Molecular recognition of a CopZ zinc binding domain by a helical minibinder

The target is a CopZ zinc binding domain-containing protein from an unclassified member of Candidatus Omnitrophota, and the sequence used here may be a single domain of it.

Target sequence: MQTASCCEFHPPTVCGPAQCPACGTLGKPVKRITLGALLKPEARSRIPLQEEFCFCRMATCEIVYFREGEAPFRKDDLGVRVGLKEPQDPTVPVCYCFGWTPQKIRAEIEATGQSTAIEQIKAQVKASNCYCEVTNPQGSCCLGNVAKAVQEALAATRVKGGERR

The starting design is a minibinder of 74 residues: QSLKQKYLELLIKEAVLTYKNAKKLYKKLIKMKKNGKKFNISKKQIKFLEKEQYKMPKEHRKLIKKIIKILKKQ

This is the structural model for those sequences.
């Protein structure tokens, strides 16, 4: 007969995003495997056994991962930089699997008039080469963030062109 | 080390924690086998699973044994 011990781990269901304990922003769901992949070794020992966590979307907030009743994880606890937390640095990735940065997107648009980032990422997803669960701090598909970066880069190009008149 | 190999290694570590995680790894391996893809999993990782299997309930252990068998056959 098995006891209800640590060897029978059954993560509770998270009933939607919780609010960040520092900034109050509604979090986005993220899985434990993402925390295990991206936290520094010294922070990994305090990852709870529960499966579901929340990612804090507020750019100015130091909290990256949180869960009700648990100590949160801050930017300094991660072994990678979080692009949503550093929107002014164009060298931090928007797509970690395939190395897309705002800088790379802008350079391509300036050179060719368009971006191939979305097309290339979709092709890799179709080929089952997507590993966002263990590369993206958000633990999810990067296409939304990449699309936003492409639109921002295209808009910046149009403003420069209009000002030249 | 490829991102695929890093992902599989993390799935192996998570697989010993819960039955649900073991099922996730098993399904991934079956899909890869059907697609003719090889598993570049070290003997160290296989030995880890062999040691950890005795620390989990019966149904979880059965699934880990299936995973070990798949990884050894490559």
């Amino acid at each position: 007969m098995q006891t209800a011990s640590c060897c029978e781990f059954h993560p509770p269901t998270v009933c939607g995003p919780a609010q960040c304990p520092a900034c109050g922003t509604l979090g986005k769901p993220v899985k434990r495997i993402t925390l295990g992949a991206l936290l520094k070794p010294e922070a990994r020992s305090r990852i709870p056994l529960q499966e579901e966590f929340c990612f804090c979307r507020m750019a100015t907030c130091e909290i990256v991962y949180f869960r009700e009743g648990e100590a949160p994880f801050r930017k300094d606890d991660l072994g990678v930089r979080v692009g949503l937390k550093e929107p002014q640095d164009p060298t931090v990735p928007v797509c970690y699997c395939f190395g897309w940065t705002p800088q790379k997107i802008r350079a391509e648009i300036e050179a060719t008039g368009q971006s191939t980032a979305i097309e290339q990422i979709k092709a890799q997803v179709k080929a089952s080469n997507c590993y966002c669960e263990v590369t993206n701090p958000q633990g999810s598909c990067c296409l939304g963030n990449v699309a936003k970066a492409v639109q921002e880069a295209l808009a910046a190009t149009r403003v420069k062109g209009g000002e030249r008149r | 080390q490829s991102l695929k190999q890093k992902y599989l290694e993390l799935l192996i570590k998570e697989a010993v924690l819960t039955y649900k995680n073991a099922k996730k790894l098993y399904k991934k391996l079956i899909k890869m086998k059907k697609n003719g893809k090889k598993f570049n999993i070290s003997k160290k990782q296989i030995k880890f699973l062999e040691k950890e299997q005795y620390k989990m309930p019966k149904e979880h252990r059965k699934l880990i044994k299936k995973i070990i068998k798949i990884l050894k056959k490559q």

The site on the target mixes nonpolar and charged surface. Ile33 and Ala37 lie on a helix, Tyr131, Val134 and Thr135 in a loop, and Lys31, Arg32, Glu51 and Glu133 supply charges. The binder's first helix lays Leu3, Lys4, Tyr7, Leu10, Leu11 and Glu14 against this surface, while its second helix contributes Lys24.

All structures and outcomes described here are model predictions, and none comes from an experiment. Each trial mutates the best design so far, called the reference, and is compared with it. Mutated residues always belong to the binder.

The first trial changes Met32 to Leu in the second helix and is predicted to be neutral. Neither side chain keeps steady contact with the target, so this exchange of nonpolar residues has little to act on. The starting design remains the reference.

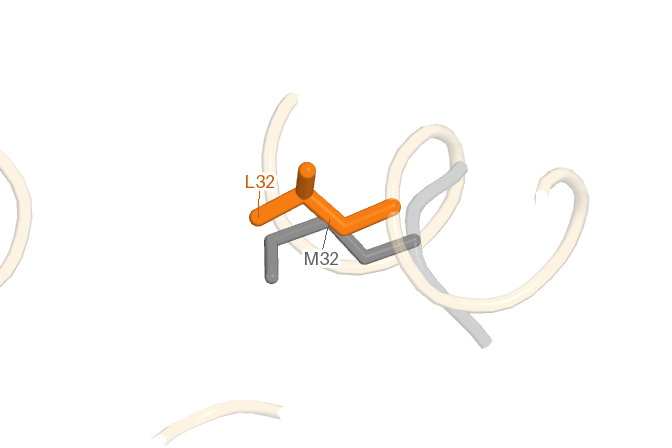
Met32 to Leu, with no target residue near enough to draw; in the close-ups the old side chain is gray, the new one orange and target residues blue. Each close-up shows one of several predicted models, with close polar atoms joined by dashes; some don't hold up in repeat predictions, and the text doesn't count them.

Trial 2 combines Glu14 to Ser in the first helix with Lys55 to Leu in the third, and the variant is expected to be a much weaker binder. Glu14 forms a salt bridge with the target's Arg32 and rests against its Ile33, whereas Lys55 has no lasting contact. The variant cannot be placed confidently on the target. Losing the salt bridge is the likelier cause, although the pair does not isolate it.

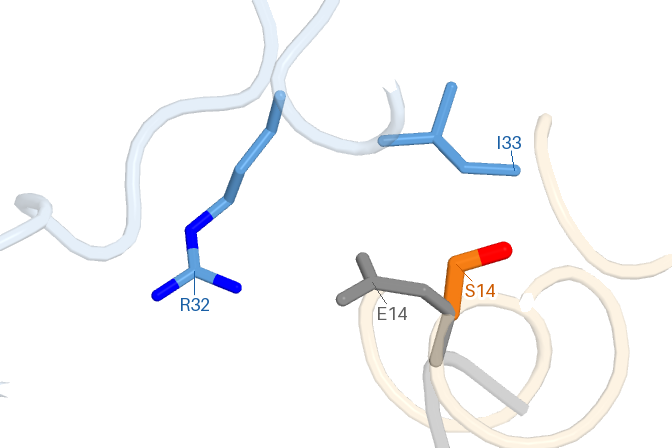
Glu14 to Ser, with the target's Arg32 and Ile33.

In trial 3, Leu10 to Phe in the first helix and Met56 to Lys in a loop together come out behind in the prediction. Leu10 fits against the target's Ile33, Ala37 and Val134, and Met56 lies outside the interface. No reliable binding mode emerges. A rigid ring may be too bulky for the space leucine fills, but the loop mutation could also contribute.

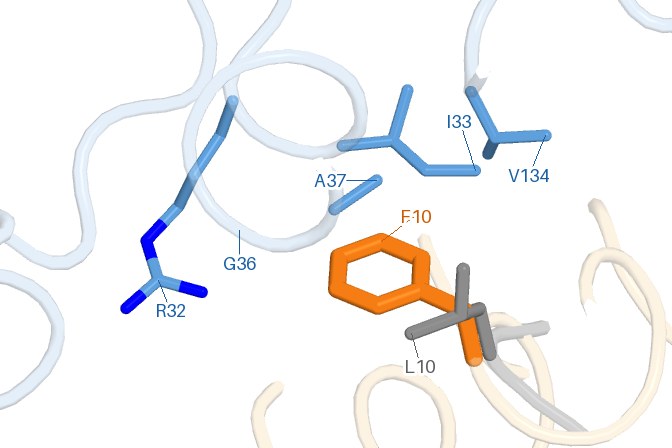
Leu10 to Phe, with the target's Arg32, Ile33, Gly36, Ala37 and Val134.

Trial 4, Lys4 to Ala near the start of the first helix, leaves the prediction essentially unchanged. Alanine touches the target's Tyr131 as lysine does, which suggests that neither length nor charge is needed here. The binder's Lys37 gains a hydrogen bond to the backbone of the target's Ser128, without evident benefit, and the mutation is dropped.

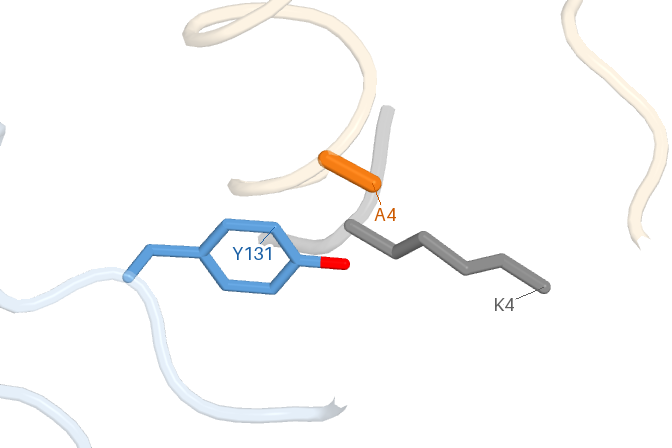
Lys4 to Ala, with the target's Tyr131.

Tyr7 to Leu, in trial 5, is predicted to be strongly deleterious. From the first helix, Tyr7 lies against the target's Ile33, Tyr131 and Val134 and forms a hydrogen bond with Glu133. With leucine, the complex has no dependable arrangement. Nonpolar character alone appears insufficient, since leucine lacks both the broad ring and the hydroxyl.

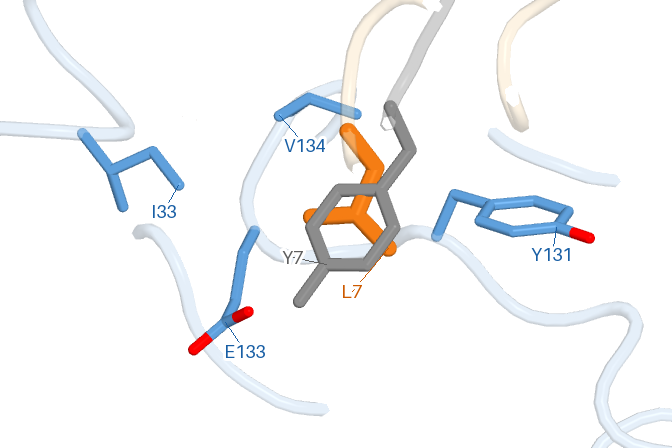
Tyr7 to Leu, with the target's Ile33, Tyr131, Glu133 and Val134.

Trial 6 changes Lys24 to Tyr in the second helix, and the variant is expected to be a stronger binder. The salt bridge to the target's Glu133 becomes a hydrogen bond, and the ring settles against the target's Lys31. Tyrosine plausibly suits this spot because it satisfies the acid and adds packing without bringing a positive charge near Lys31. Elsewhere, the target's Glu51 pairs with the binder's Lys20 and is no longer close to the like-charged Glu14, while the binder's Lys37 meets the target's Ser128. This variant becomes the reference.

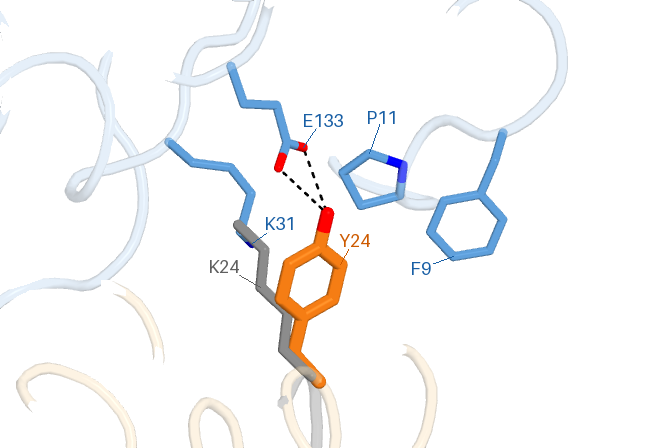
Lys24 to Tyr, with the old binder overlaid on the new pose and the target's Phe9, Pro11, Lys31 and Glu133 drawn.

Trial 7 pairs Tyr7 to Thr with Lys28 to Ala in the second helix, and is far inferior by the score. Lys28 makes no regular contact, while Tyr7 now leans on the target's Glu133 as well as bonding to it. The variant has no trustworthy placement. Threonine keeps a hydroxyl but is probably too short to replace the ring, though its effect is not separated from that of Ala28.

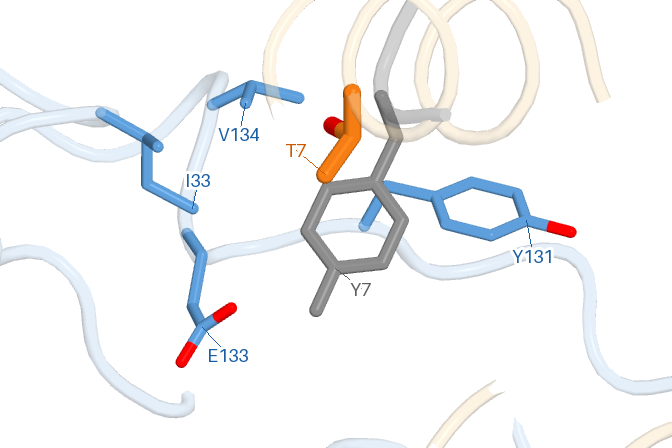
Tyr7 to Thr, overlaid on the earlier design's pose, with the target's Ile33, Tyr131, Glu133 and Val134.

Tyr7 to Asn alone, in trial 8, is expected to hurt severely. Again the binder finds no convincing position. Asparagine can form hydrogen bonds but offers little surface to the target's Ile33, Tyr131 and Val134. Taken together, the substitutions suggest that position 7 needs tyrosine's combination of reach, ring and polar tip.

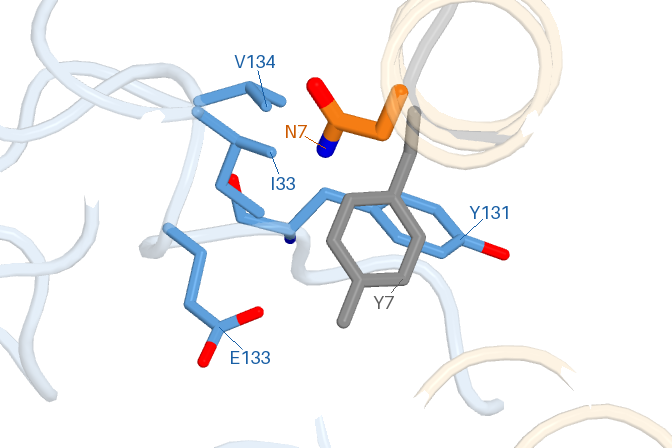
Tyr7 to Asn, overlaid on the earlier design's pose, with the target's Ile33, Tyr131, Glu133 and Val134.

Trial 9 changes Thr18 to Ser, in the loop after the first helix, and comes out ahead in the prediction. Serine retains the hydrogen bond to the target's Glu51 but gives up threonine's packing there. The binder's Asn21 gains a hydrogen bond to Glu51 as the Lys20 salt bridge disappears, and its Asn35 comes to rest on the target's Ser128. Removing a methyl group may let these polar partners settle more comfortably. The variant is the new reference, carrying Ser18 and Tyr24.

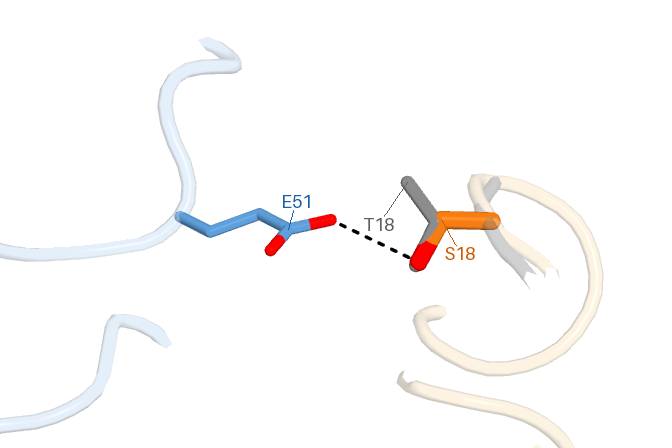
Thr18 to Ser, with the old binder overlaid on the new pose and the target's Glu51 drawn.

Trial 10 applies Met32 to Leu to this reference and is predicted to make no real difference. Leucine now grazes the target's Ser128 and Tyr131, where methionine has no steady contact, but so light a touch seems to add nothing. Met32 stays.

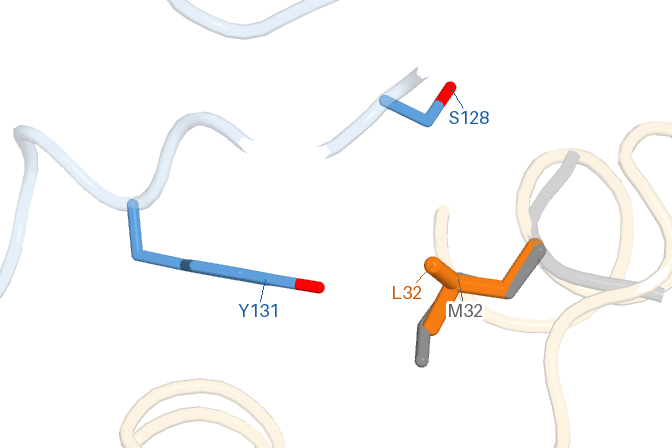
Met32 to Leu, with the target's Ser128 and Tyr131.

In trial 11, Lys37 to Phe in the loop after the second helix is predicted to be deleterious. Lysine lies along the target's Ser128 and forms hydrogen bonds with Asn129 and the backbone of Ala127. Phenylalanine, which has no side-chain donor, falls out of contact. The binder's Lys6 also loses its packing on the target's Ala37, as does Asn35 on Ser128. This polar edge appears to favor a flexible donor over a ring.

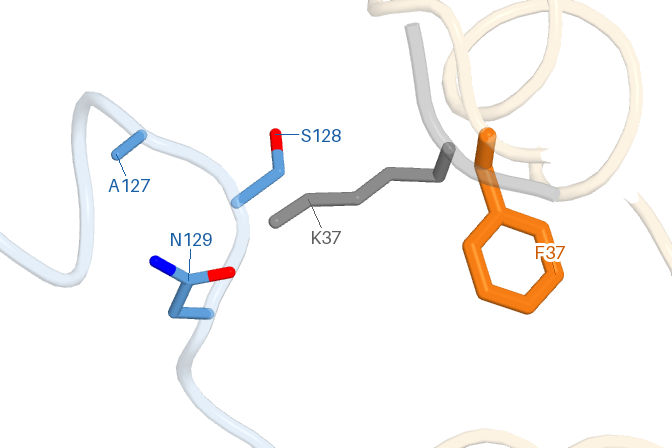
Lys37 to Phe, with the target's Ala127, Ser128 and Asn129.

Trial 12, Glu14 to Arg, falls far behind in the prediction. The mutation replaces the acidic partner of the target's Arg32 with another positive charge, and no credible complex is obtained. Repulsion is a reasonable explanation, and together with the serine variant the result points to a need for an acid here.

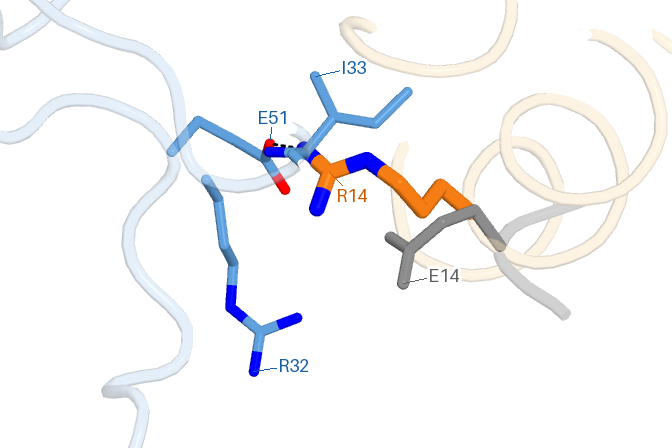
Glu14 to Arg, with the target's Arg32, Ile33 and Glu51.

Trial 13 joins Tyr24 to Ile with Pro57 to Phe in a loop, and the pair is expected to hurt. Tyr24 packs against the target's Lys31 and Glu133 and bonds to the latter, whereas isoleucine holds no contact and the binder sits differently. Position 57 stays off the target with either residue. The lost tyrosine probably matters, although replacing a proline may also disturb the binder's shape.

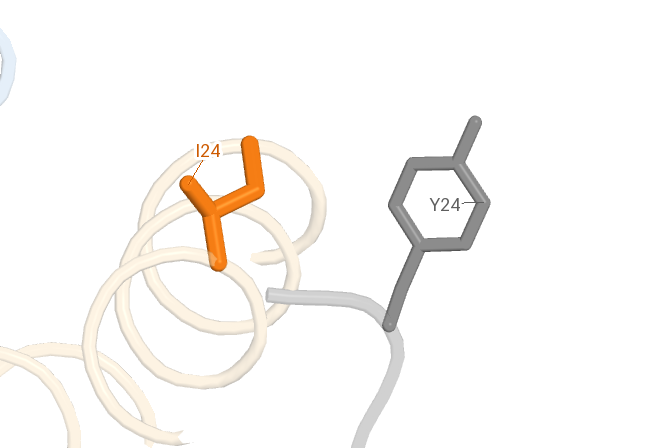
Tyr24 to Ile, with the old binder overlaid on the new pose and no target residue near enough to draw.

Lys6 to Ala in the first helix and Lys37 to Arg, in trial 14, give what is expected to be a far weaker binder. Lys6 packs on the target's Ala37 and bonds to its backbone, and alanine does neither. Arg37 still forms hydrogen bonds, now with the target's Asn129, Tyr131 and Ser128 backbone, but no longer with Ala127. The binder's Asn21 loses its bond to Glu51, and Tyr7 and Asn35 lose some packing. Keeping a positive charge at position 37 does not protect this pair, and the cost cannot be assigned to either mutation.

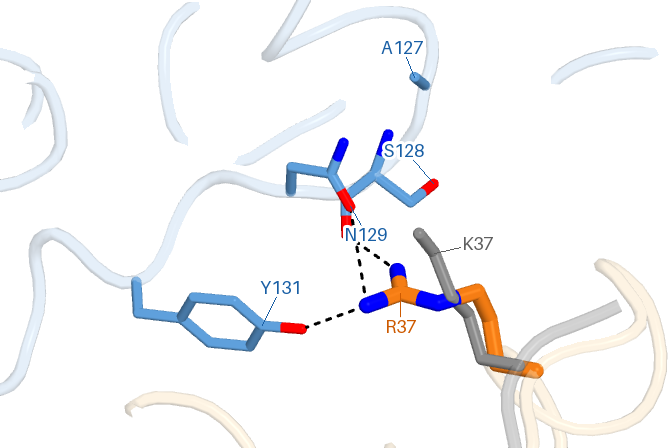
Lys37 to Arg, with the target's Ala127, Ser128, Asn129 and Tyr131.

Trial 15 makes Asn21 to Thr in the second helix together with Lys37 to Leu, and is markedly inferior by the score. Threonine only brushes the target's Glu51, to which asparagine bonds. Leucine keeps the packing on the target's Ser128 but forfeits lysine's hydrogen bonds. The binder's Lys6, Tyr7 and Tyr24 also lose packing, so weakening separate polar contacts at once may loosen the wider interface.

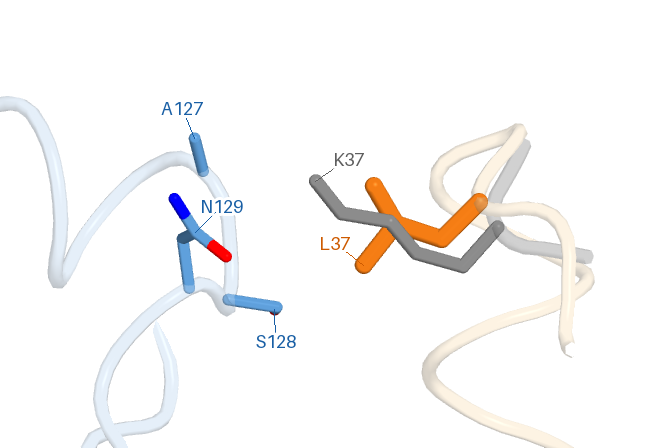
Lys37 to Leu, with the target's Ala127, Ser128 and Asn129.

Trial 16, Asn35 to Ile in the second helix, comes out about level in the prediction. Asparagine bonds to and rests on the target's Ser128, while isoleucine merely skims Ala127 and Ser128. The binder's Lys37 gains a bond to the Ser128 backbone, which may compensate. The reference is unchanged.

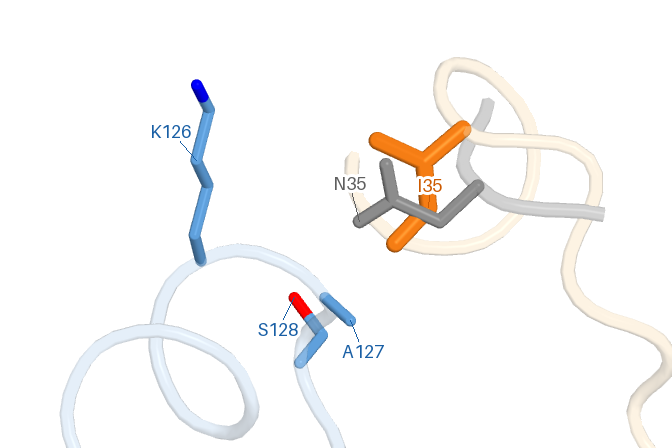
Asn35 to Ile, with the target's Lys126, Ala127 and Ser128.

In trial 17, Lys20 to Leu in the second helix is expected to hurt. Lysine scarcely reaches the target's Glu52, whereas leucine presses on Glu51. The binder's Leu10 and Lys37 gain contacts, but Asn21 loses its bond to Glu51 and Asn35 its packing on Ser128. A nonpolar group beside a carboxylate may cost more than the added packing returns.

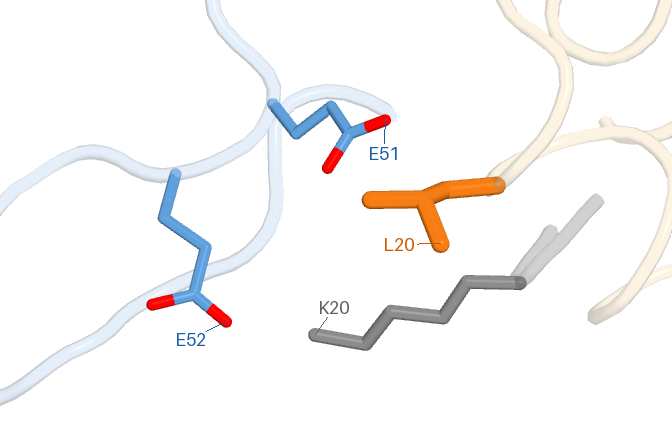
Lys20 to Leu, with the target's Glu51 and Glu52.

Trial 18 combines Leu3 to Pro with Lys4 to Gln and is predicted to be beneficial. Like their predecessors, Pro3 packs on the target's Tyr131 and Thr135, and Gln4 on Tyr131. The binder's Ser18 loses its bond to the target's Glu51, and Glu14 again lies near that like charge, so the contacts do not explain the gain. Proline is often well accommodated in a helix's first turn, but neither mutation can be credited alone. Both are kept.

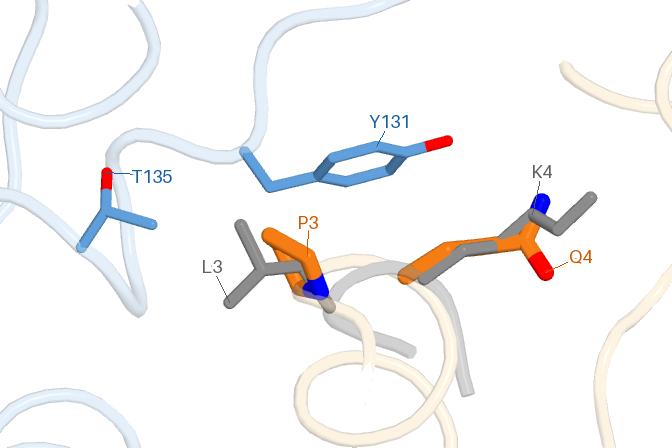
Leu3 to Pro and Lys4 to Gln, with the target's Tyr131 and Thr135.

This variant is the best design overall. It carries Pro3, Gln4, Ser18 and Tyr24, has a confidently modelled interface, and is expected to be a much stronger binder than the starting design.

Final sequence: QSPQQKYLELLIKEAVLSYKNAKYLYKKLIKMKKNGKKFNISKKQIKFLEKEQYKMPKEHRKLIKKIIKILKKQ

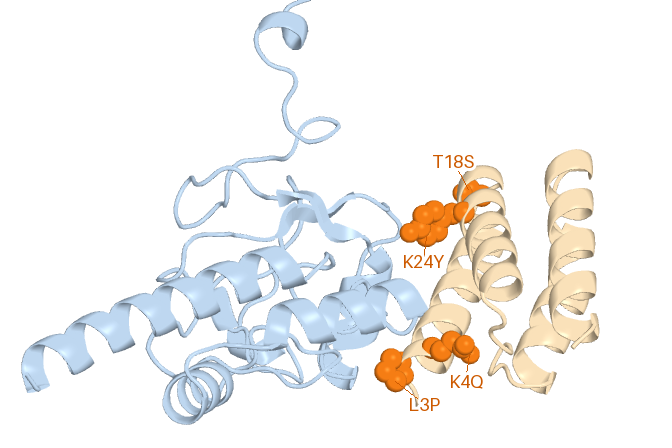
The final complex, with the target pale blue, the binder pale orange and side chains that differ from the start as orange spheres.

The predictions favor a binder anchored by Tyr7, which spans the target's Ile33, Tyr131 and Val134 and bonds to Glu133, and by an acid at position 14 facing Arg32. Leucines at positions 10 and 11 cover the target's Ile33, and tyrosine at position 24 bridges its Lys31 and Glu133. At the edges, they favor lysine at position 37 for the target's Ala127 to Asn129 loop, and polar residues near Glu51, namely Ser18, Lys20 and Asn21. Pro3 with Gln4 suits the surface around the target's Tyr131, while positions 4, 32 and 35 tolerate the single substitutions tried. The predictions argue against smaller side chains at position 7, a positive charge at 14, and nonpolar replacements at 20 or 37. On the less certain evidence of paired mutations, they also discourage enlarging Leu10, shortening Lys6, or replacing Asn21 or Tyr24.